Interviewer: The target is a PAAR domain-containing protein from Pseudomonadota, possibly just one domain of it, and the binder is a 91-residue minibinder.

Target sequence: MKVPACLGDPTSHGGKIITASSSYVFHSRKAAVLDDLVSCPIHGDNPIVESGDGFSDEGRSLVVSGCRSRCGAVVLPGDAGVTIR

Starting design: SITVKDPEGKTITAVPETPNRIVADVVDDKGKTIRVIFDLEPDGDDVDMTARVFSANGKLLEIVPLEIEAPYLEDLIKQFIVPVFRQYLLQ

Predicted starting complex, target first:
């Protein structure tokens, strides 16, 4: 099960999603797509390099929980209110 | 029914076909059509929703199985339709 990742969602490295470039909004927070940035207290800001299935915005699939950034951080599930099965 | 504006300002209407099925036909100015069908099944406080996107000739283009909190179902439907228009009708 995968949850769309939104602005402010945490990562496994202690950072969070800091940009969200899709037109999707879940619980008042925009969803991230491939190449959106996460912060990382260890490695600095770096892009998300994986995306999920199902939701697309202009040919870009939304980032979901479990996707990784360049530094290896894993996007953790937030409160999007929707799950991709 | 659920109403959303496409990027060109045209209104798109998603209409219940049955209590468990909502259908939206997305048509551009040239008559090219994409049909989106949302099949719904209540699951407690959530709804299991399968969104299917079809071309004018009935070819299945995309299938998205979802679980969504019931109060946000309409918002999700609206948000799903606009990207479909952009992807399949505007390129």

How does the design sit?

Designer: The structures are computed, and every effect on binding is a prediction rather than a measurement. The binder's sixth strand runs along the end of the target chain, with backbone hydrogen bonds from binder Pro65, Glu67 and Glu69 to target Arg85, Thr83 and Gly81, respectively. Binder Leu66 and Ile68 rest on a hydrophobic patch formed by target Phe55, Val82 and Ile84. The binder's first helix lies against the target loops around Tyr24 and Glu58.

Interviewer: Evaluate the effect of R86L on the binder's affinity for the target.

Designer: Predicted affinity decreases. Arg86, on the binder's helix, forms salt bridges with target Asp57 and Glu58 and packs against the latter. With leucine, no reliable bound arrangement emerges. A likely reason is that a hydrophobic side chain offers this acidic loop no complementary charge.

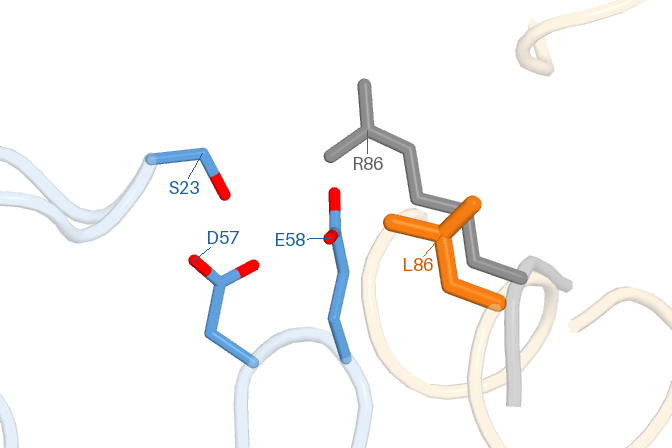
R86L near target Ser23, Asp57 and Glu58, with the old side chain gray, the new one orange and target residues blue. These views use one predicted model apiece and draw its polar contacts as dashes; only those that persist from model to model count as bonds in the text.

Interviewer: Could you help me understand how R86A affects recognition of the target?

Designer: Recognition is predicted to suffer, and the placement is again uncertain. Since small alanine also fares worse, leucine's bulk is unlikely to be the whole explanation. Both remove arginine's charge and reach.

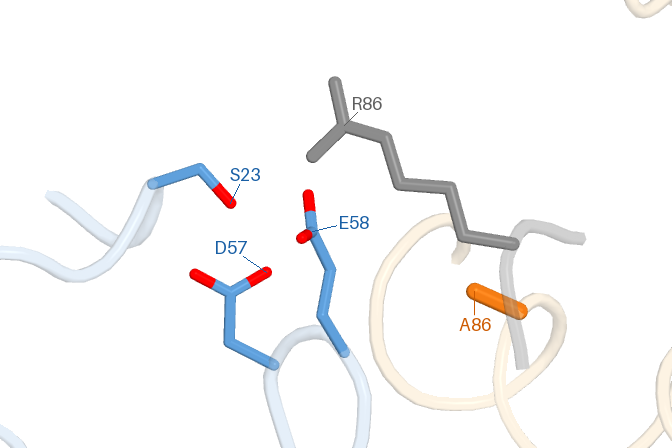
R86A laid onto the earlier pose, near target Ser23, Asp57 and Glu58.

Interviewer: How does E69L look for binding?

Designer: Poor; modelled binding deteriorates. Binder Glu69, on the sixth strand, hydrogen-bonds to target His27 as well as pairing with Gly81. Leucine could still pair through its backbone, but its side chain cannot hydrogen-bond. That may be the cost, though the variant's position is too doubtful to tell.

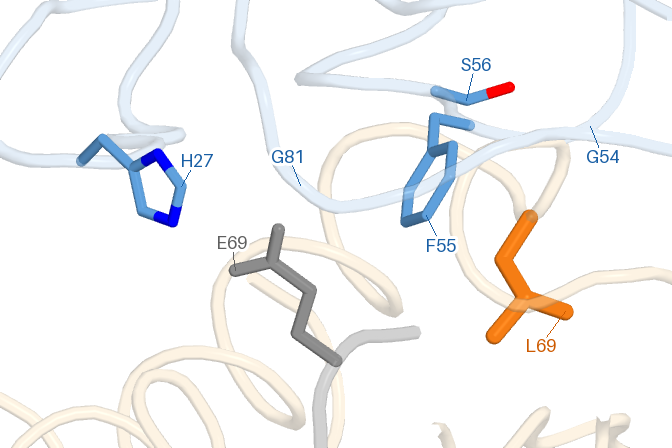
E69L laid onto the earlier pose, near target His27, Gly54, Phe55, Ser56 and Gly81.

Interviewer: Would M49F make the binder better?

Designer: Probably not; the prediction looks worse, with no dependable complex. Met49, on the binder's fifth strand, only grazes target Arg85, so the contacts don't explain this. A rigid ring might disturb the binder's own packing.

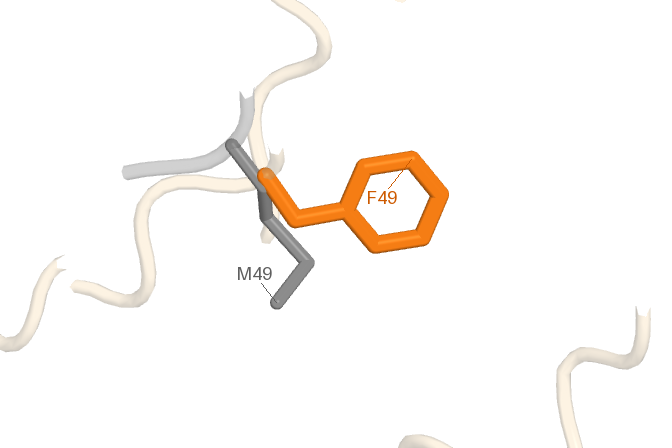
M49F laid onto the earlier pose, with no target residue close enough to be drawn.

Interviewer: Does F80E hurt binding?

Designer: Yes, it is predicted to hurt. Phe80, on the binder's helix, packs against target Phe55, and with glutamate the binder has no clear placement. Putting a charge in place of an aromatic ring beside this hydrophobic patch probably costs packing and is expensive to shield from water.

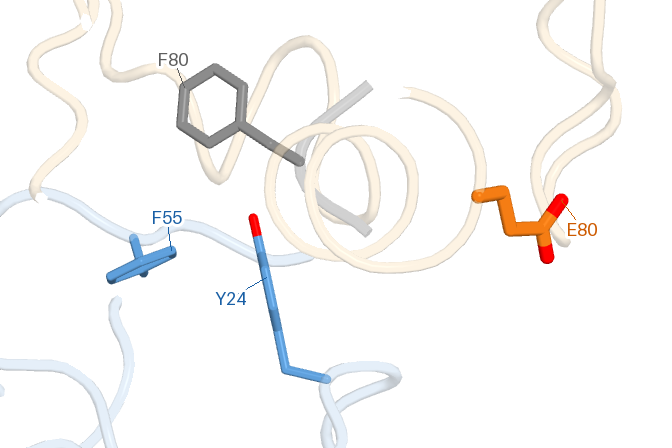
F80E laid onto the earlier pose, near target Tyr24 and Phe55.

Interviewer: Evaluate the effect of Q79R on affinity.

Designer: Computed affinity decreases. Gln79, on the binder's helix, packs against target Tyr24 and Val25 and hydrogen-bonds to the Val25 backbone. The arginine variant cannot be placed with confidence. Its longer, charged side chain may fit poorly where a neutral amide meets the loop.

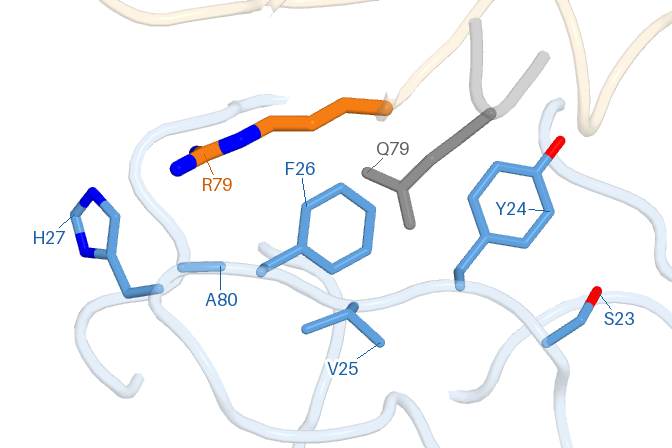
Q79R laid onto the earlier pose, near target Ser23, Tyr24, Val25, Phe26, His27 and Ala80.

Interviewer: What does V64I do to recognition?

Designer: Recognition looks essentially the same in the prediction. Val64, on the binder's sixth strand, packs against target Gly54, and so does isoleucine. Both are branched, hydrophobic and comfortable in strands, and the extra carbon finds no new partner. The starting design remains the current lead.

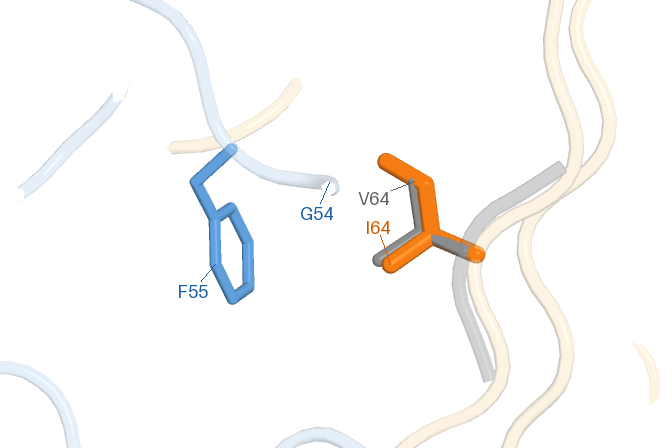
V64I near target Gly54 and Phe55.

Interviewer: How does Q79E look for binding?

Designer: Poor; predicted binding deteriorates and the docking becomes uncertain. Glutamate has nearly glutamine's shape, but lacks the amide's hydrogen-bond donor for the target's Val25 backbone. With both charges faring worse, I infer that this spot prefers a neutral polar group.

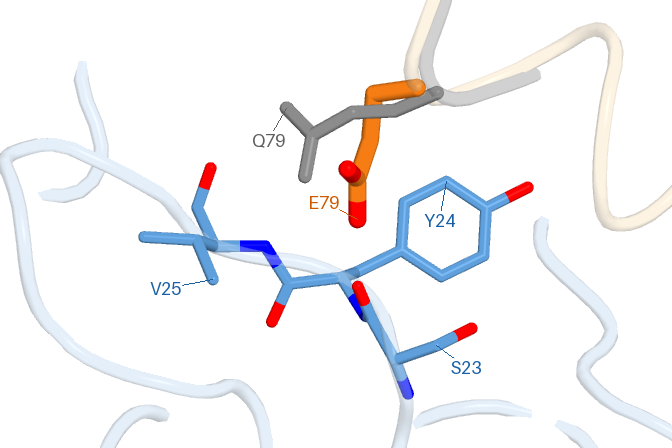
Q79E laid onto the earlier pose, near target Ser23, Tyr24 and Val25.

Interviewer: Would P65E make the binder better?

Designer: Probably, yes. The predicted gain is large, and this becomes the current lead. On the binder's sixth strand, Glu65 keeps proline's backbone hydrogen bond and packing with target Arg85. Despite their opposite charges, no salt bridge appears between them.

The contacts change around it. Target Arg85 gains a backbone hydrogen bond with binder Met49 and packing with Glu67, while losing its salt bridge to Asp48. Binder Val64 shifts from target Gly54 to Phe55, and binder Leu76 loses its packing on Phe55. Proline restricts the backbone and lacks an amide hydrogen, so removing it may let the strand settle better against the target.

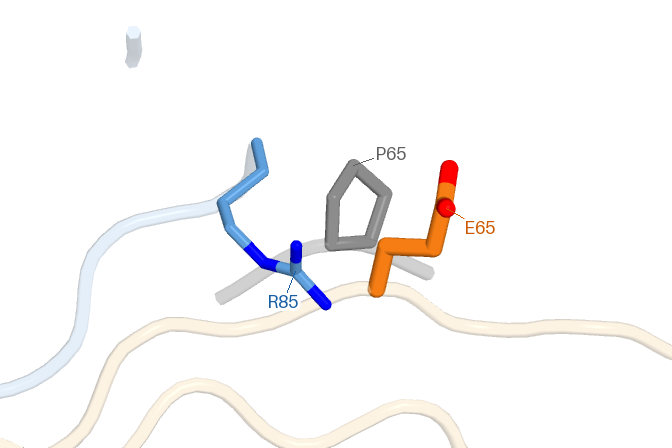
P65E beside target Arg85.

Interviewer: Does E69P hurt binding?

Designer: Yes, predicted binding is weaker than the current lead's. Proline still packs on target Gly81, but loses both the backbone hydrogen bond to it and the bond to His27. Further along, target Arg85 loses hydrogen bonds with binder Met49, Thr50 and Leu66, though it regains the Asp48 salt bridge.

Binder Glu69 sits near the like charge of target Asp79, yet neither neutral replacement helps. Its hydrogen bonding seems to outweigh that repulsion.

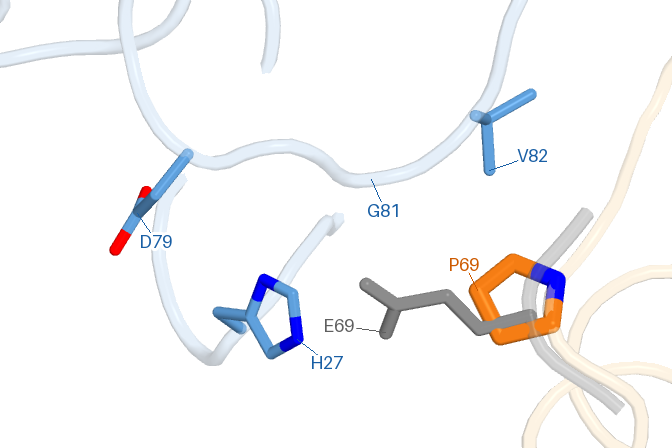
E69P near target His27, Asp79, Gly81 and Val82.

Interviewer: Evaluate the effect of L66F on affinity.

Designer: Predicted affinity decreases sharply. Leu66, in the middle of the binder's pairing strand, packs against target Phe55, Val82 and Ile84, with a backbone hydrogen bond to Arg85. Phenylalanine leaves no trustworthy bound arrangement. It is still hydrophobic, so I suspect the larger, flat ring is the wrong shape for this space.

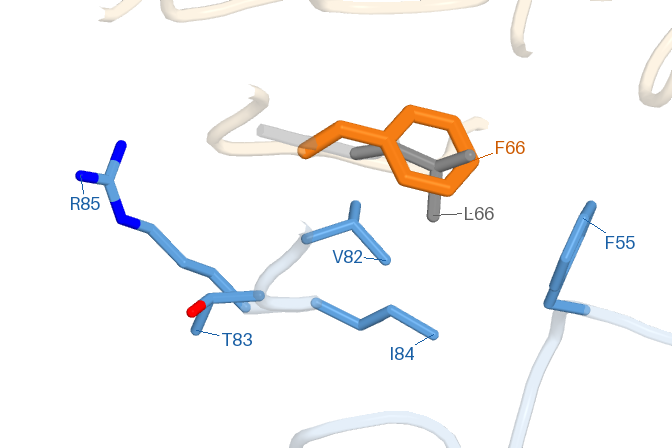
L66F near target Phe55, Val82, Thr83, Ile84 and Arg85.

Interviewer: Help me understand the effect of P83Q on recognition.

Designer: Recognition is predicted to improve, and the mutation joins P65E in the current lead. Pro83, in the binder's helix, packs on target Tyr24. Glutamine keeps that contact and reaches Asp57 too, although binder Gln79 stops packing on target Val25. A flexible polar side chain plausibly suits a spot between an aromatic ring and an acidic loop. Removing proline may also make the helix more regular.

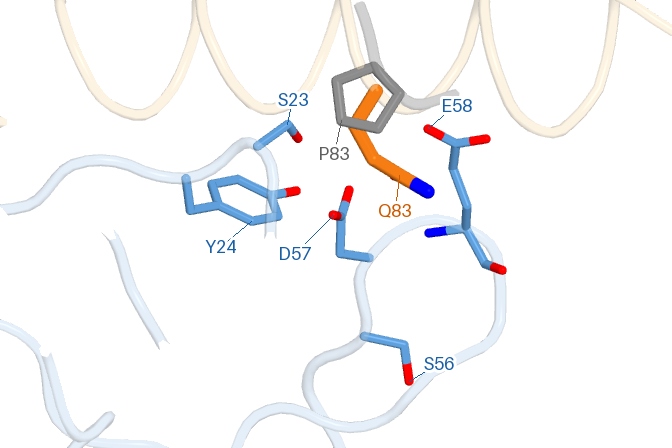
P83Q near target Ser23, Tyr24, Ser56, Asp57 and Glu58.

Interviewer: How does L66Q look for binding?

Designer: Very poor; modelled binding deteriorates greatly, and the binder's position becomes unclear. Glutamine is close to leucine in size, but would bring a polar amide against target Phe55, Val82 and Ile84. Together with the phenylalanine result, this suggests the site needs both hydrophobic character and a suitable shape.

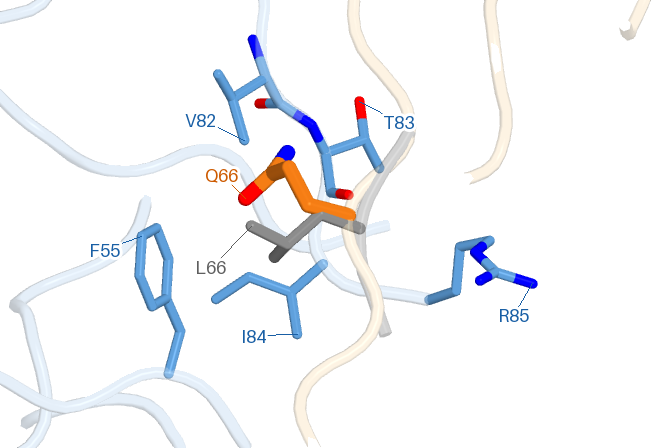
L66Q laid onto the earlier pose, near target Phe55, Val82, Thr83, Ile84 and Arg85.

Interviewer: Would I68A make the binder better?

Designer: Probably not; it looks far worse in the prediction. Ile68, on the binder's sixth strand, packs on target Val82, whereas alanine only brushes Gly81 and Val82. Target Arg85 also loses its hydrogen bonds with binder Met49 and Thr50 and its packing with Asp48.

The Asp48 salt bridge returns, and binder Gln79 and Phe80 regain packing on target Val25 and Phe55, respectively, but these do not compensate. Isoleucine's bulk probably helps seat the whole strand.

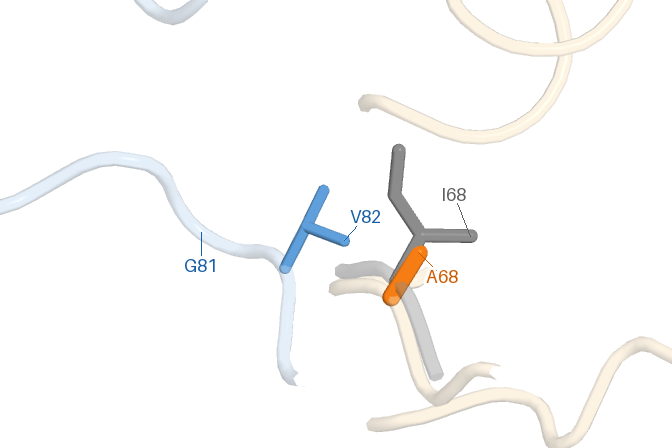
I68A near target Gly81 and Val82.

Interviewer: Does L76M hurt binding?

Designer: Yes, it is predicted to hurt. In the current lead, Leu76 on the binder's helix is only in light contact with target Tyr24, Phe26 and Phe55. Methionine packs against all of them, so the contacts don't explain the loss. Fixing its more flexible side chain in place may cost more than the packing returns.

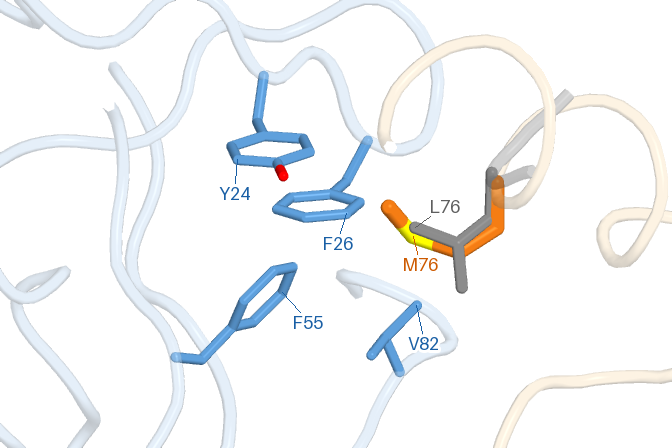
L76M near target Tyr24, Phe26, Phe55 and Val82.

Interviewer: Evaluate the effect of Q83H on affinity.

Designer: Expected affinity decreases. Histidine keeps the packing on target Tyr24 but loses glutamine's contact with Asp57, and binder Gln87 stops packing on target Glu58. Histidine, like the original proline, misses Asp57, which suggests that glutamine's reach matters beyond simply removing proline from the helix.

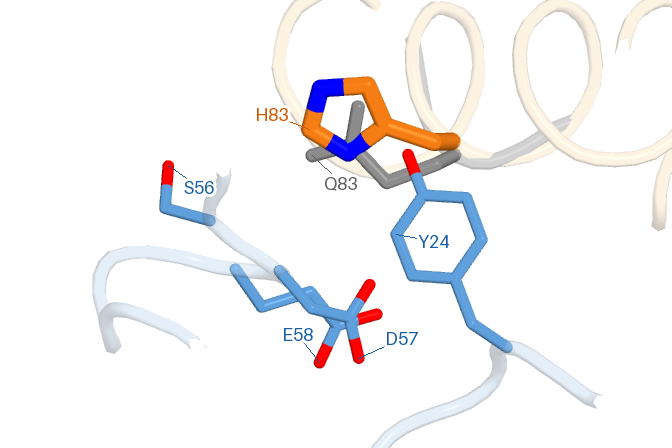
Q83H near target Tyr24, Ser56, Asp57 and Glu58.

Interviewer: Which design comes out best overall?

Designer: The one carrying P65E and P83Q. It is predicted to bind far better than the start, with a confidently modelled interface.

Final design: SITVKDPEGKTITAVPETPNRIVADVVDDKGKTIRVIFDLEPDGDDVDMTARVFSANGKLLEIVELEIEAPYLEDLIKQFIVQVFRQYLLQ

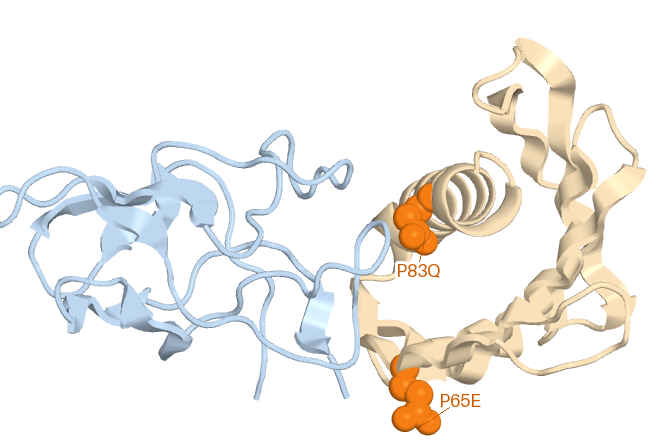
The final complex, with the target pale blue, the binder pale orange and the side chains changed by P65E and P83Q as orange spheres.

Interviewer: What does this target want from a binder?

Designer: The predictions favor a strand that pairs with target Gly81, Thr83 and Arg85, with binder Met49 and Thr50 also hydrogen-bonding to Arg85. Along that strand, they favor glutamate over proline at binder position 65, and Glu69 to meet target His27. Binder Leu66 and Ile68 supply branched hydrophobic side chains for the patch of target Phe55, Val82 and Ile84, and these rounds show the largest losses when either is changed. Position 64 accepts valine or isoleucine.

On the binder's helix, they favor neutral Gln79 against target Tyr24 and Val25, Gln83 spanning Tyr24 and Asp57, and Arg86 by the acidic loop, although in the final design it packs on Glu58 without its original salt bridges.

They argue against proline at binder positions 65, 69 and 83, a ring or polar group at 66, a small residue at 68, a charge at 79 and glutamate at 80. Nor do they reward contact for its own sake: Leu76 is preferred to a methionine that touches more of the target.